# Tuning a minibinder against a Chthonomonas zinc-ribbon protein

An arginine projects from one of the target's helices into a cluster of acidic side chains on the binder. Beside it lies a nonpolar patch, and further along the site is another helical surface that mixes hydrocarbon with charge. The target is a Zn-ribbon-containing, possibly RNA-binding protein from Chthonomonas, and the binder is a 69-residue, three-helix minibinder. Every structure and binding outcome here is a prediction, with no affinity measurement behind it.

Target sequence: MQAIAPLESAPLIRQSLALVCWPRVAGEQAAKASRAEMIRNGVLFVRTRSSTWSQELALHKHKLLQKLARLLGPGVVTDIVFRAQGVDGEDPSFPEEEEPTAEELRKVVLTDEEQELLKARLASLASISNARVRQAIAHRLEMEARLYHWRLERGWKACKKCQVLHKTPYALCPLCRLEES

Starting binder: SLDELIEELGLSDEIVEDLFDYFFDFLLRKKGIDPQTYDIPEYIEILIEEIEKFLRKILEEERRYRRRR

This is the structural model for those sequences.
């Protein structure tokens, strides 16, 4: 297979990468309320949590297109179409879960017990020869451990069977409750 | 290999970071696979497979597109 020329000369690759880069372009708050779903003929289709979010993002379309052009090259993404999931917020793909900001997450201090659990999970990465993959997964596991701690402090419950956090009043998470039938 | 695809496509470090974040999100939301509870060796295999599949699909579409031109 012929090696793909630099990113500037691979227009289909650059368009597909718009899906990947959307959270970076949108910024933290908008990225939680939107998702890039597809790109066709240079038009990026973005689903949003609500019509309010669609209107807000549309007001900033010019700036968003400039950011995409800086990352992917001029003329790769020529328009963005925002689509809301109705006015009543019935879109299950945007759950209304509590999430910390990046700053709040960075400030989490794990207990000694939590740190030892994290250390054990990180040790399982030793067999991965690819340093890039090791580092990406390690970062994700650290972030998820901090999120777990943050949610416990905010009153989330650990399922007695599988330890997955949930906000229901029961000892078991919804999935484990279903399986106990 | 994943590294070969990244080098072949000339992906910047920022795009590679975004690529991993995209697929972490994809696994959680579309497949229900949570790294907090899932078997880590198996999680790694699934993640790499999904990323490579995406990158190979893009490469295949680019080659087909160039042939039509």
């Amino acid at each position: 297979m012929q090696a793909i020329a630099p990113l500037e000369s691979a227009p289909l690759i650059r368009q597909s990468l718009a899906l990947v880069c959307w959270p970076r372009v949108a910024g933290e708050q908008a990225a939680k309320a939107s998702r890039a779903e597809m790109i066709r003929n240079g038009v990026l289709f973005v689903r949003t949590r609500s019509s309010t979010w669609s209107q807000e993002l549309a007001l900033h379309k010019h700036k968003l297109l400039q950011k995409l052009a800086r990352l992917l090259g001029p003329g790769v993404v020529t328009d963005i179409v925002f689509r809301a999931q109705g006015v009543d917020g019935e879109d299950p793909s945007f759950p209304e879960e509590e999430e910390p900001t990046a700053e709040e997450l960075r400030k989490v201090v794990l207990t000694d017990e939590e740190q030892e659990l994290l250390k054990a999970r990180l040790a399982s990465l030793a067999s991965i020869s690819n340093a890039r993959v090791r580092q990406a997964i390690a970062h994700r596991l650290e972030m998820e451990a901090r999120l777990y701690h943050w949610r416990l402090e905010r009153g989330w419950k650990a399922c007695k069977k599988c330890q997955v956090l949930h906000k229901t009043p029961y000892a078991l998470c919804p999935l484990c409750r279903l399986e106990e039938s | 290999s994943l590294d070969e695809l990244i080098e072949e496509l000339g992906l910047s470090d920022e795009i590679v970071e975004d690529l991993f974040d995209y697929f972490f999100d994809f696994l959680l939301r579309k497949k229900g696979i949570d790294p907090q509870t899932y078997d880590i060796p198996e999680y790694i295999e699934i993640l790499i497979e999904e990323i490579e599949k995406f990158l190979r699909k893009i490469l295949e579409e680019e080659r087909r597109y160039r042939r039509r031109r």

Each trial changes the parent sequence, meaning the best design so far, and is ranked against it.

## Trial 1: Phe24Tyr

Binder Phe24, on helix 2, rests against Ala136, Ile137 and Arg140 of the target. Adding a hydroxyl leaves predicted binding essentially unchanged, and the parent sequence stays.

Tyr24 still meets Arg140 and forms a hydrogen bond with target Glu144, but gives up Ala136 and Ile137. The polar gain may roughly cancel the nonpolar loss.

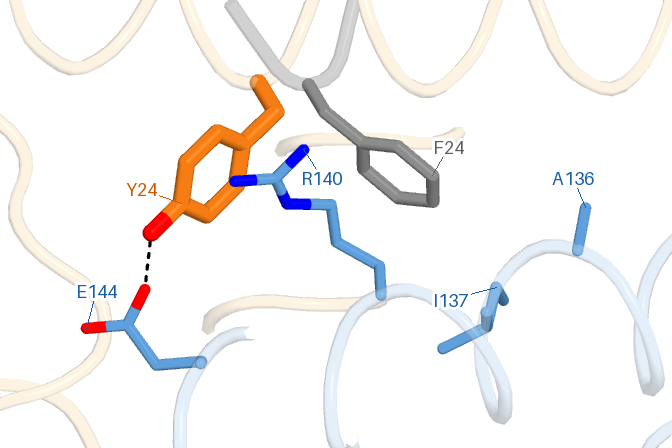
Phe24Tyr, with the old side chain in gray, the new one in orange, and target Ala136, Ile137, Arg140 and Glu144 in blue. Only one of the repeated predictions is pictured each time, with dashes for its possible hydrogen bonds; the text goes by what most predictions agree on, which may be fewer bonds.

## Trial 2: Phe24Glu/Arg29Trp

The same ring now becomes an acid, while tryptophan replaces binder Arg29, a helix 2 residue lying against the like-charged target Arg35. The pair ranks far worse.

Glu24 makes a salt bridge with target Arg140 but leaves Ala136 and Ile137, and Trp29 finds no lasting partner. Binder Ile40 and Leu47 also lose nonpolar contacts. Uncovering the hydrophobic patch is a plausible cost, although neither change can be blamed alone.

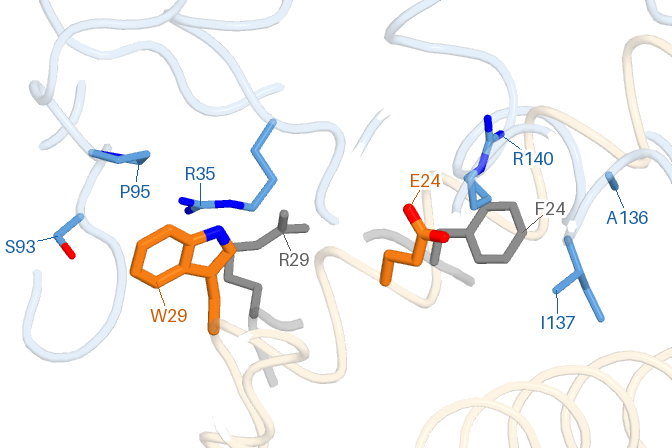
Phe24Glu/Arg29Trp, with target residues including Arg35, Ala136, Ile137 and Arg140.

## Trial 3: Glu14Gln/Asp18Tyr

Binder Glu14 and Asp18, both on helix 2, form salt bridges with Arg24, the target arginine facing the acidic cluster. Asp18 also touches target Val20 and Cys21. With both acids replaced, predicted binding is reduced.

Both new side chains reach target Leu71, and Tyr18 keeps the aspartate's neighbors. Their salt bridges are gone, however, and a new one from binder Asp21 to Arg24 apparently does not make up the difference.

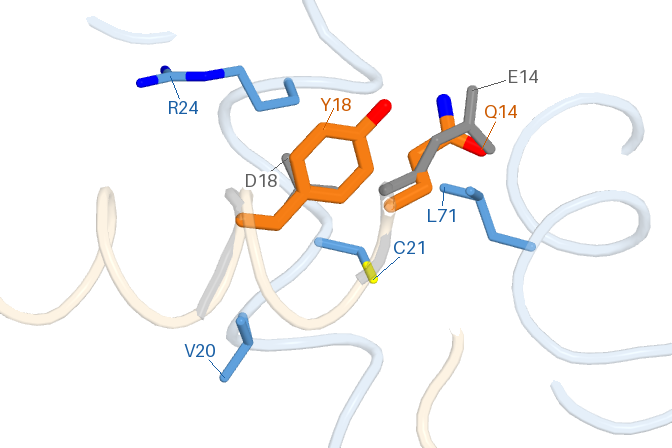
Glu14Gln/Asp18Tyr beside target Val20, Cys21, Arg24 and Leu71.

## Trial 4: Asp18Asn

Asparagine preserves the shape of binder Asp18 while removing the charge that pairs with target Arg24. This variant ranks lower.

Asn18 still sits against target Val20, Cys21 and Arg24, but without a salt bridge, and binder Asp21 again pairs with the arginine. Because the size hardly changes, the result suggests that the charge at position 18 matters.

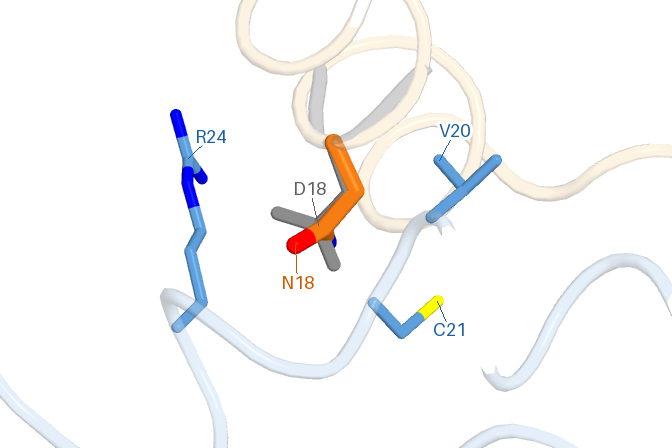
Asp18Asn with target Val20, Cys21 and Arg24.

## Trial 5: Asp18Gln

A longer neutral amide takes the place of binder Asp18 among target Val20, Cys21 and Arg24. The calculation strongly disfavors it.

Gln18 touches the same residues and lacks the salt bridge. This time binder Asp21 does not step in, which may explain why the drop is steeper than in the asparagine and tyrosine variants. Asp18 is retained.

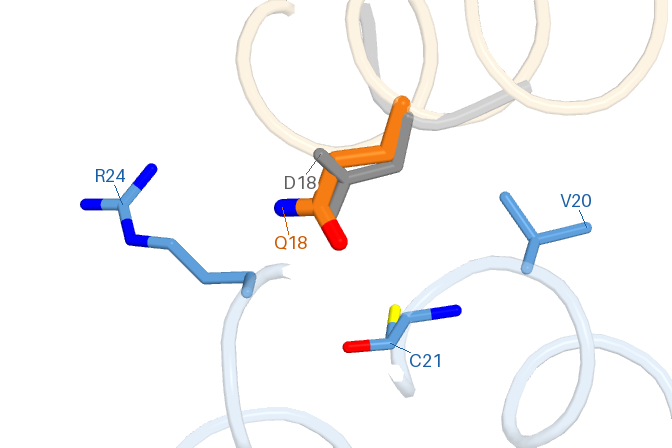
Asp18Gln with target Val20, Cys21 and Arg24.

## Trial 6: Tyr22Ser

Binder Tyr22 extends from helix 2 to cover target Leu19 and Val20. Cutting it down to serine is predicted to diminish binding sharply.

The binder can no longer be placed reliably, so there are no new contacts to interpret. A small polar side chain is probably a poor substitute for a broad ring on this nonpolar surface.

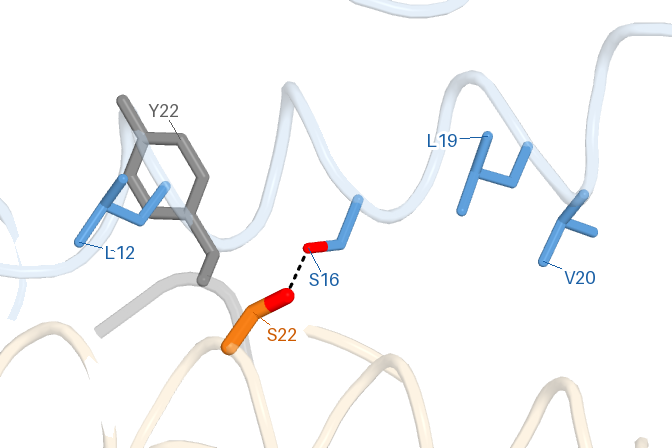
Tyr22Ser, shown with target Leu12, Ser16, Leu19 and Val20.

## Trial 7: Asp3His/Tyr22Leu

On binder helix 1, Asp3 hydrogen-bonds to target Asn130 and pairs with Arg132. It becomes histidine, while leucine replaces the tyrosine over target Leu19 and Val20. The result ranks far lower.

Again the model settles on no trustworthy arrangement. Nonpolar character without a ring may be insufficient at position 22, but the loss of Asp3 could also be responsible.

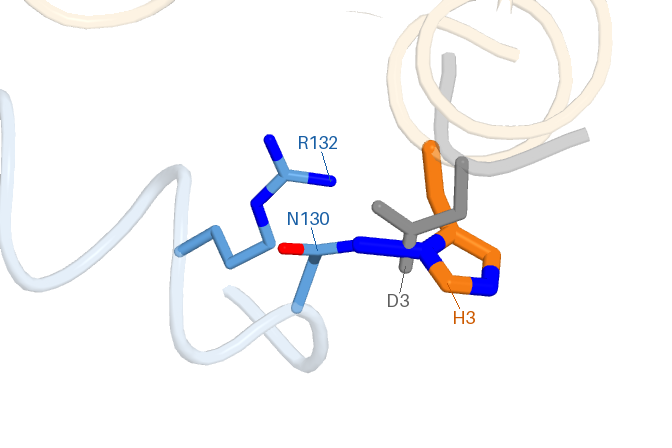
The Asp3His change with target Asn130 and Arg132.

## Trial 8: Glu14Ile/Gln36Met

Binder Glu14 leans on target Arg24 and pairs with its charge. Gln36, in the loop between binder helices 2 and 3, touches target Glu144 and hydrogen-bonds to its backbone. Making both nonpolar improves predicted binding, and this variant becomes the parent sequence.

Ile14 stays against Arg24 without the salt bridge. Met36 lies along target Leu141, Glu144 and Ala145, with a backbone hydrogen bond to Arg121. The added nonpolar packing is a likely benefit, though the two changes are not tested separately. Binder Glu17 and Asp18 remain to balance Arg24, which may make the charge at position 14 dispensable.

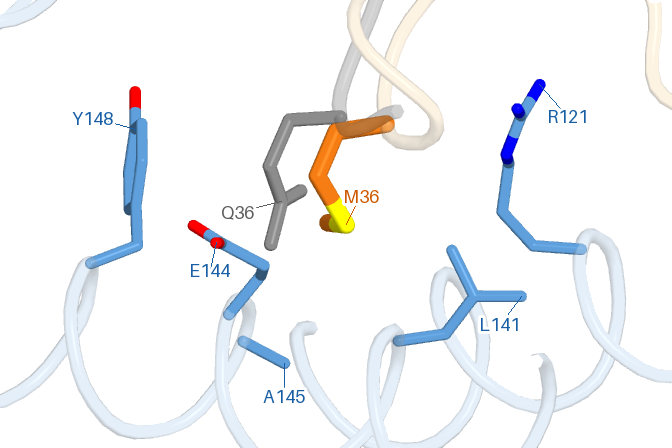
The Gln36Met change among target Arg121, Leu141, Glu144, Ala145 and Tyr148.

## Trial 9: Ile15Trp

Binder Ile15, early in helix 2, contacts target Leu17. Swapping in a much larger tryptophan makes the design rank worse.

Trp15 keeps Leu17 and also reaches target Ile4, Val20, Cys21, Leu71 and Leu72, while binder Asp18 loses touch with Cys21. These contacts do not readily explain the drop, though the ring may crowd its neighbors.

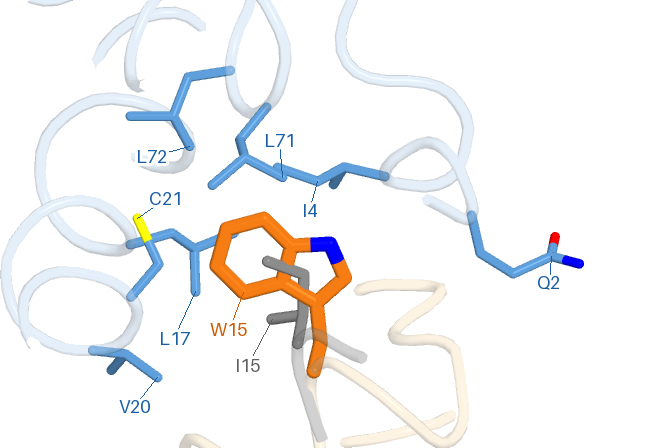
Ile15Trp, with target residues including Ile4, Leu17, Val20, Cys21, Leu71 and Leu72.

## Trial 10: Tyr22Phe

This change removes only the hydroxyl from the binder ring covering target Leu19 and Val20. The design ranks about level with the parent sequence, which keeps its tyrosine.

Phe22 holds the same contacts, and binder Tyr65 picks up target Pro11. Together with the serine and leucine variants, this suggests that the aromatic ring does the work and the hydroxyl adds little.

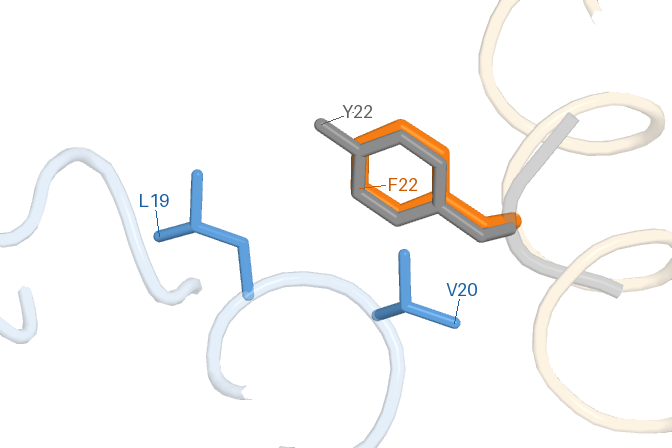
Tyr22Phe against target Leu19 and Val20.

## Trial 11: Leu19Trp

The binder's own Leu19, in the middle of helix 2, meets target Val20. With tryptophan there, predicted binding is greatly reduced.

No dependable model of the complex emerges. Position 19 sits between binder Asp18 and Tyr22, which also touch Val20, so there may simply be no room for a bulky double ring.

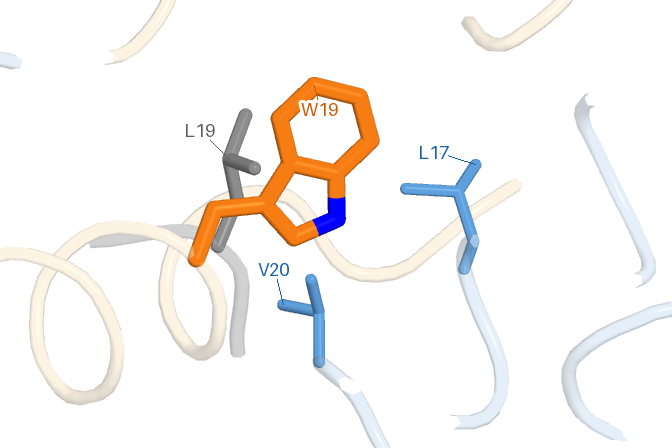
Leu19Trp near target Leu17 and Val20.

## Trial 12: Leu28Arg

Binder Leu28, late in helix 2, has no persistent contact with the target. Arginine here is predicted to boost binding, and the change joins the parent sequence.

Arg28 forms a salt bridge with target Glu144, despite coming close to the positive Arg140. Backbone hydrogen bonds also appear from binder Leu11 and Ser12 to target Arg132, and from binder Asp21 to Arg140. These gains seem to outweigh the loss of binder Asp3's salt bridge and of Phe24's contact with target Ile137.

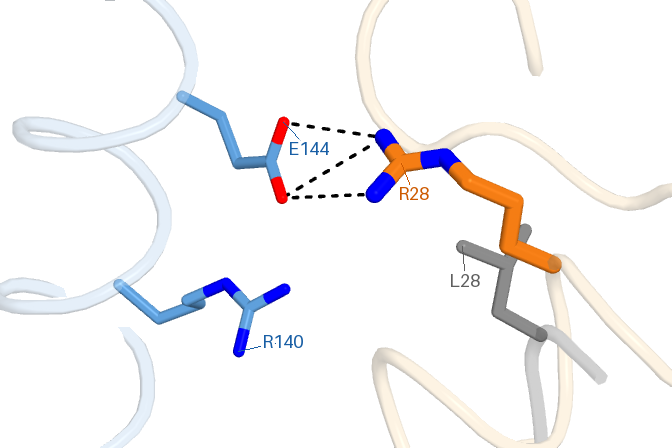
Leu28Arg with target Arg140 and Glu144.

## Trial 13: Phe20Ile

In the current parent sequence, Phe20 on helix 2 lies against target Val133, Ala136 and Ile137. The smaller isoleucine is favored by the calculation and is carried forward.

Ile20 keeps Ala136 and Ile137. Binder Val16 now meets target Arg132 and Val133, and binder Phe24 regains Ile137. A compact side chain probably lets its neighbors along the helix settle more closely onto the target.

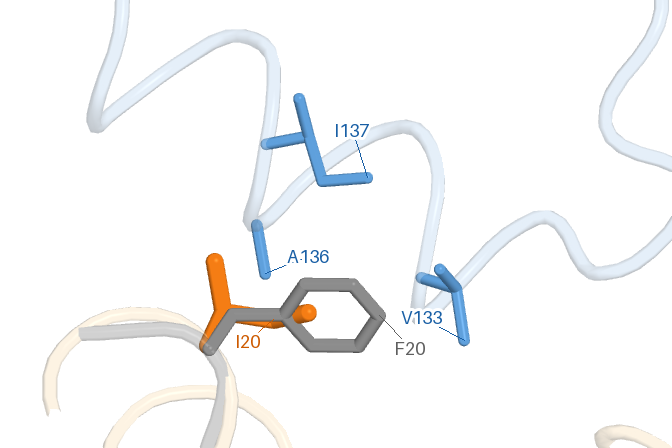
Phe20Ile facing target Val133, Ala136 and Ile137.

## Trial 14: Leu11Gly/Ile58Met

Binder Leu11, in the loop after helix 1, hydrogen-bonds through its backbone to target Arg132. Binder Ile58, on helix 3, rests on target Ile13 and Ser16. Changing them to glycine and methionine ranks far worse.

The binder shifts on the target. Gly11 has no stable contact, Met58 ends up beside target Arg24 and Leu71, and the start of helix 1 loses its hold on target Ser129, Asn130 and Val133. A looser loop, a poorer fit at position 58, or both could be the cause.

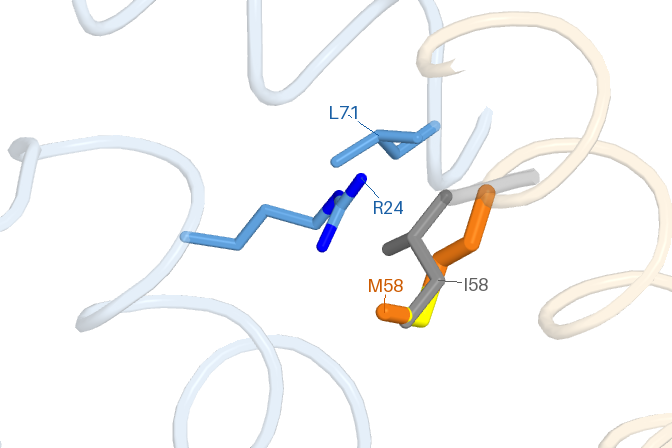
The Ile58Met change near target Arg24 and Leu71, with the old binder laid onto the new pose.

## Trial 15: Leu2Asp/Val16Ala

Binder Leu2 on helix 1 and Val16 on helix 2 both touch target Val133, and Val16 also meets Arg132. Making the first acidic and the second smaller reduces predicted binding, so neither change is kept.

Asp2 has no regular partner, and Ala16 retains only Arg132. Binder Ser12 loses its hydrogen bond, and Ile15 parts from target Leu17. Stripping nonpolar cover from Val133 is the likely cost, though each change's share is unknown.

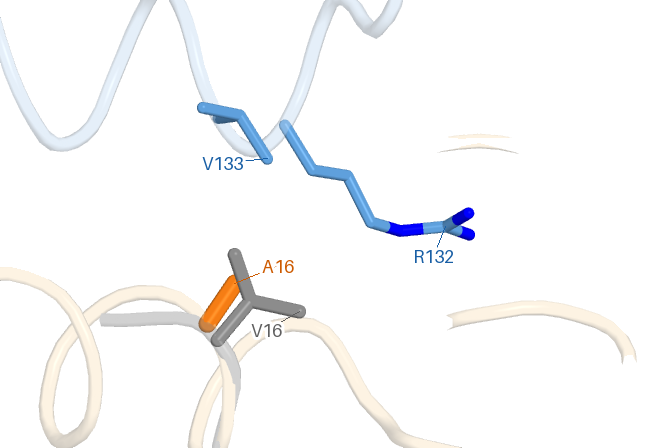
The Val16Ala change with target Arg132 and Val133.

## The combined changes: Glu14Ile/Phe20Ile/Leu28Arg/Gln36Met

The best design of the series is the one from trial 13. It ranks far better than the starting binder, and its interface is predicted with confidence.

Final binder: SLDELIEELGLSDIIVEDLIDYFFDFLRRKKGIDPMTYDIPEYIEILIEEIEKFLRKILEEERRYRRRR

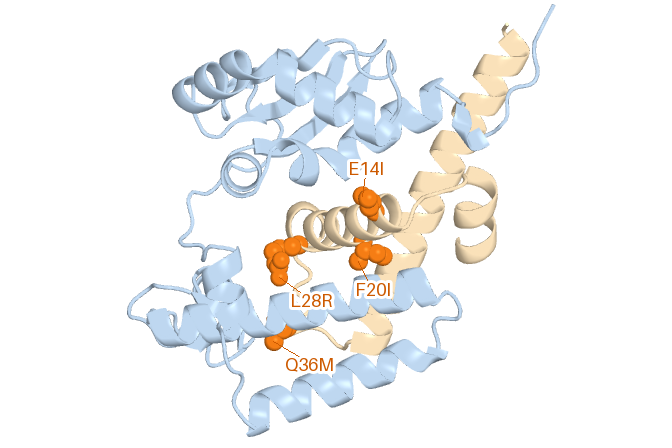
The whole final complex, with the target in pale blue, the binder in pale orange, and side chains that differ from the start as orange spheres.

## What this target wants from a binder

Binder helix 2 carries much of the modelled interface. Around target Val20 and Arg24, the predictions favor aspartate at binder position 18, leucine over tryptophan at 19, and an aromatic ring at 22, either tyrosine or phenylalanine. Position 14 can trade its charge for isoleucine, at least alongside methionine at 36, which lies against target Glu144, Ala145 and Tyr148 in the final model.

Across target Val133, Ala136 and Ile137, the calculation prefers well-fitted nonpolar side chains on the binder: leucine at 2, valine at 16, isoleucine at 20 and a ring at 24. At the edge of that patch, it favors arginine at 28, within reach of target Glu144.

The predictions argue against neutralizing binder Asp18, removing the ring at 22, or putting tryptophan at 15 or 19. Paired changes also counsel caution with an acid at 2 or 24, and with disturbing Leu11 and Ile58 together. On this surface, suitable size and charge appear to matter more than reaching additional target residues.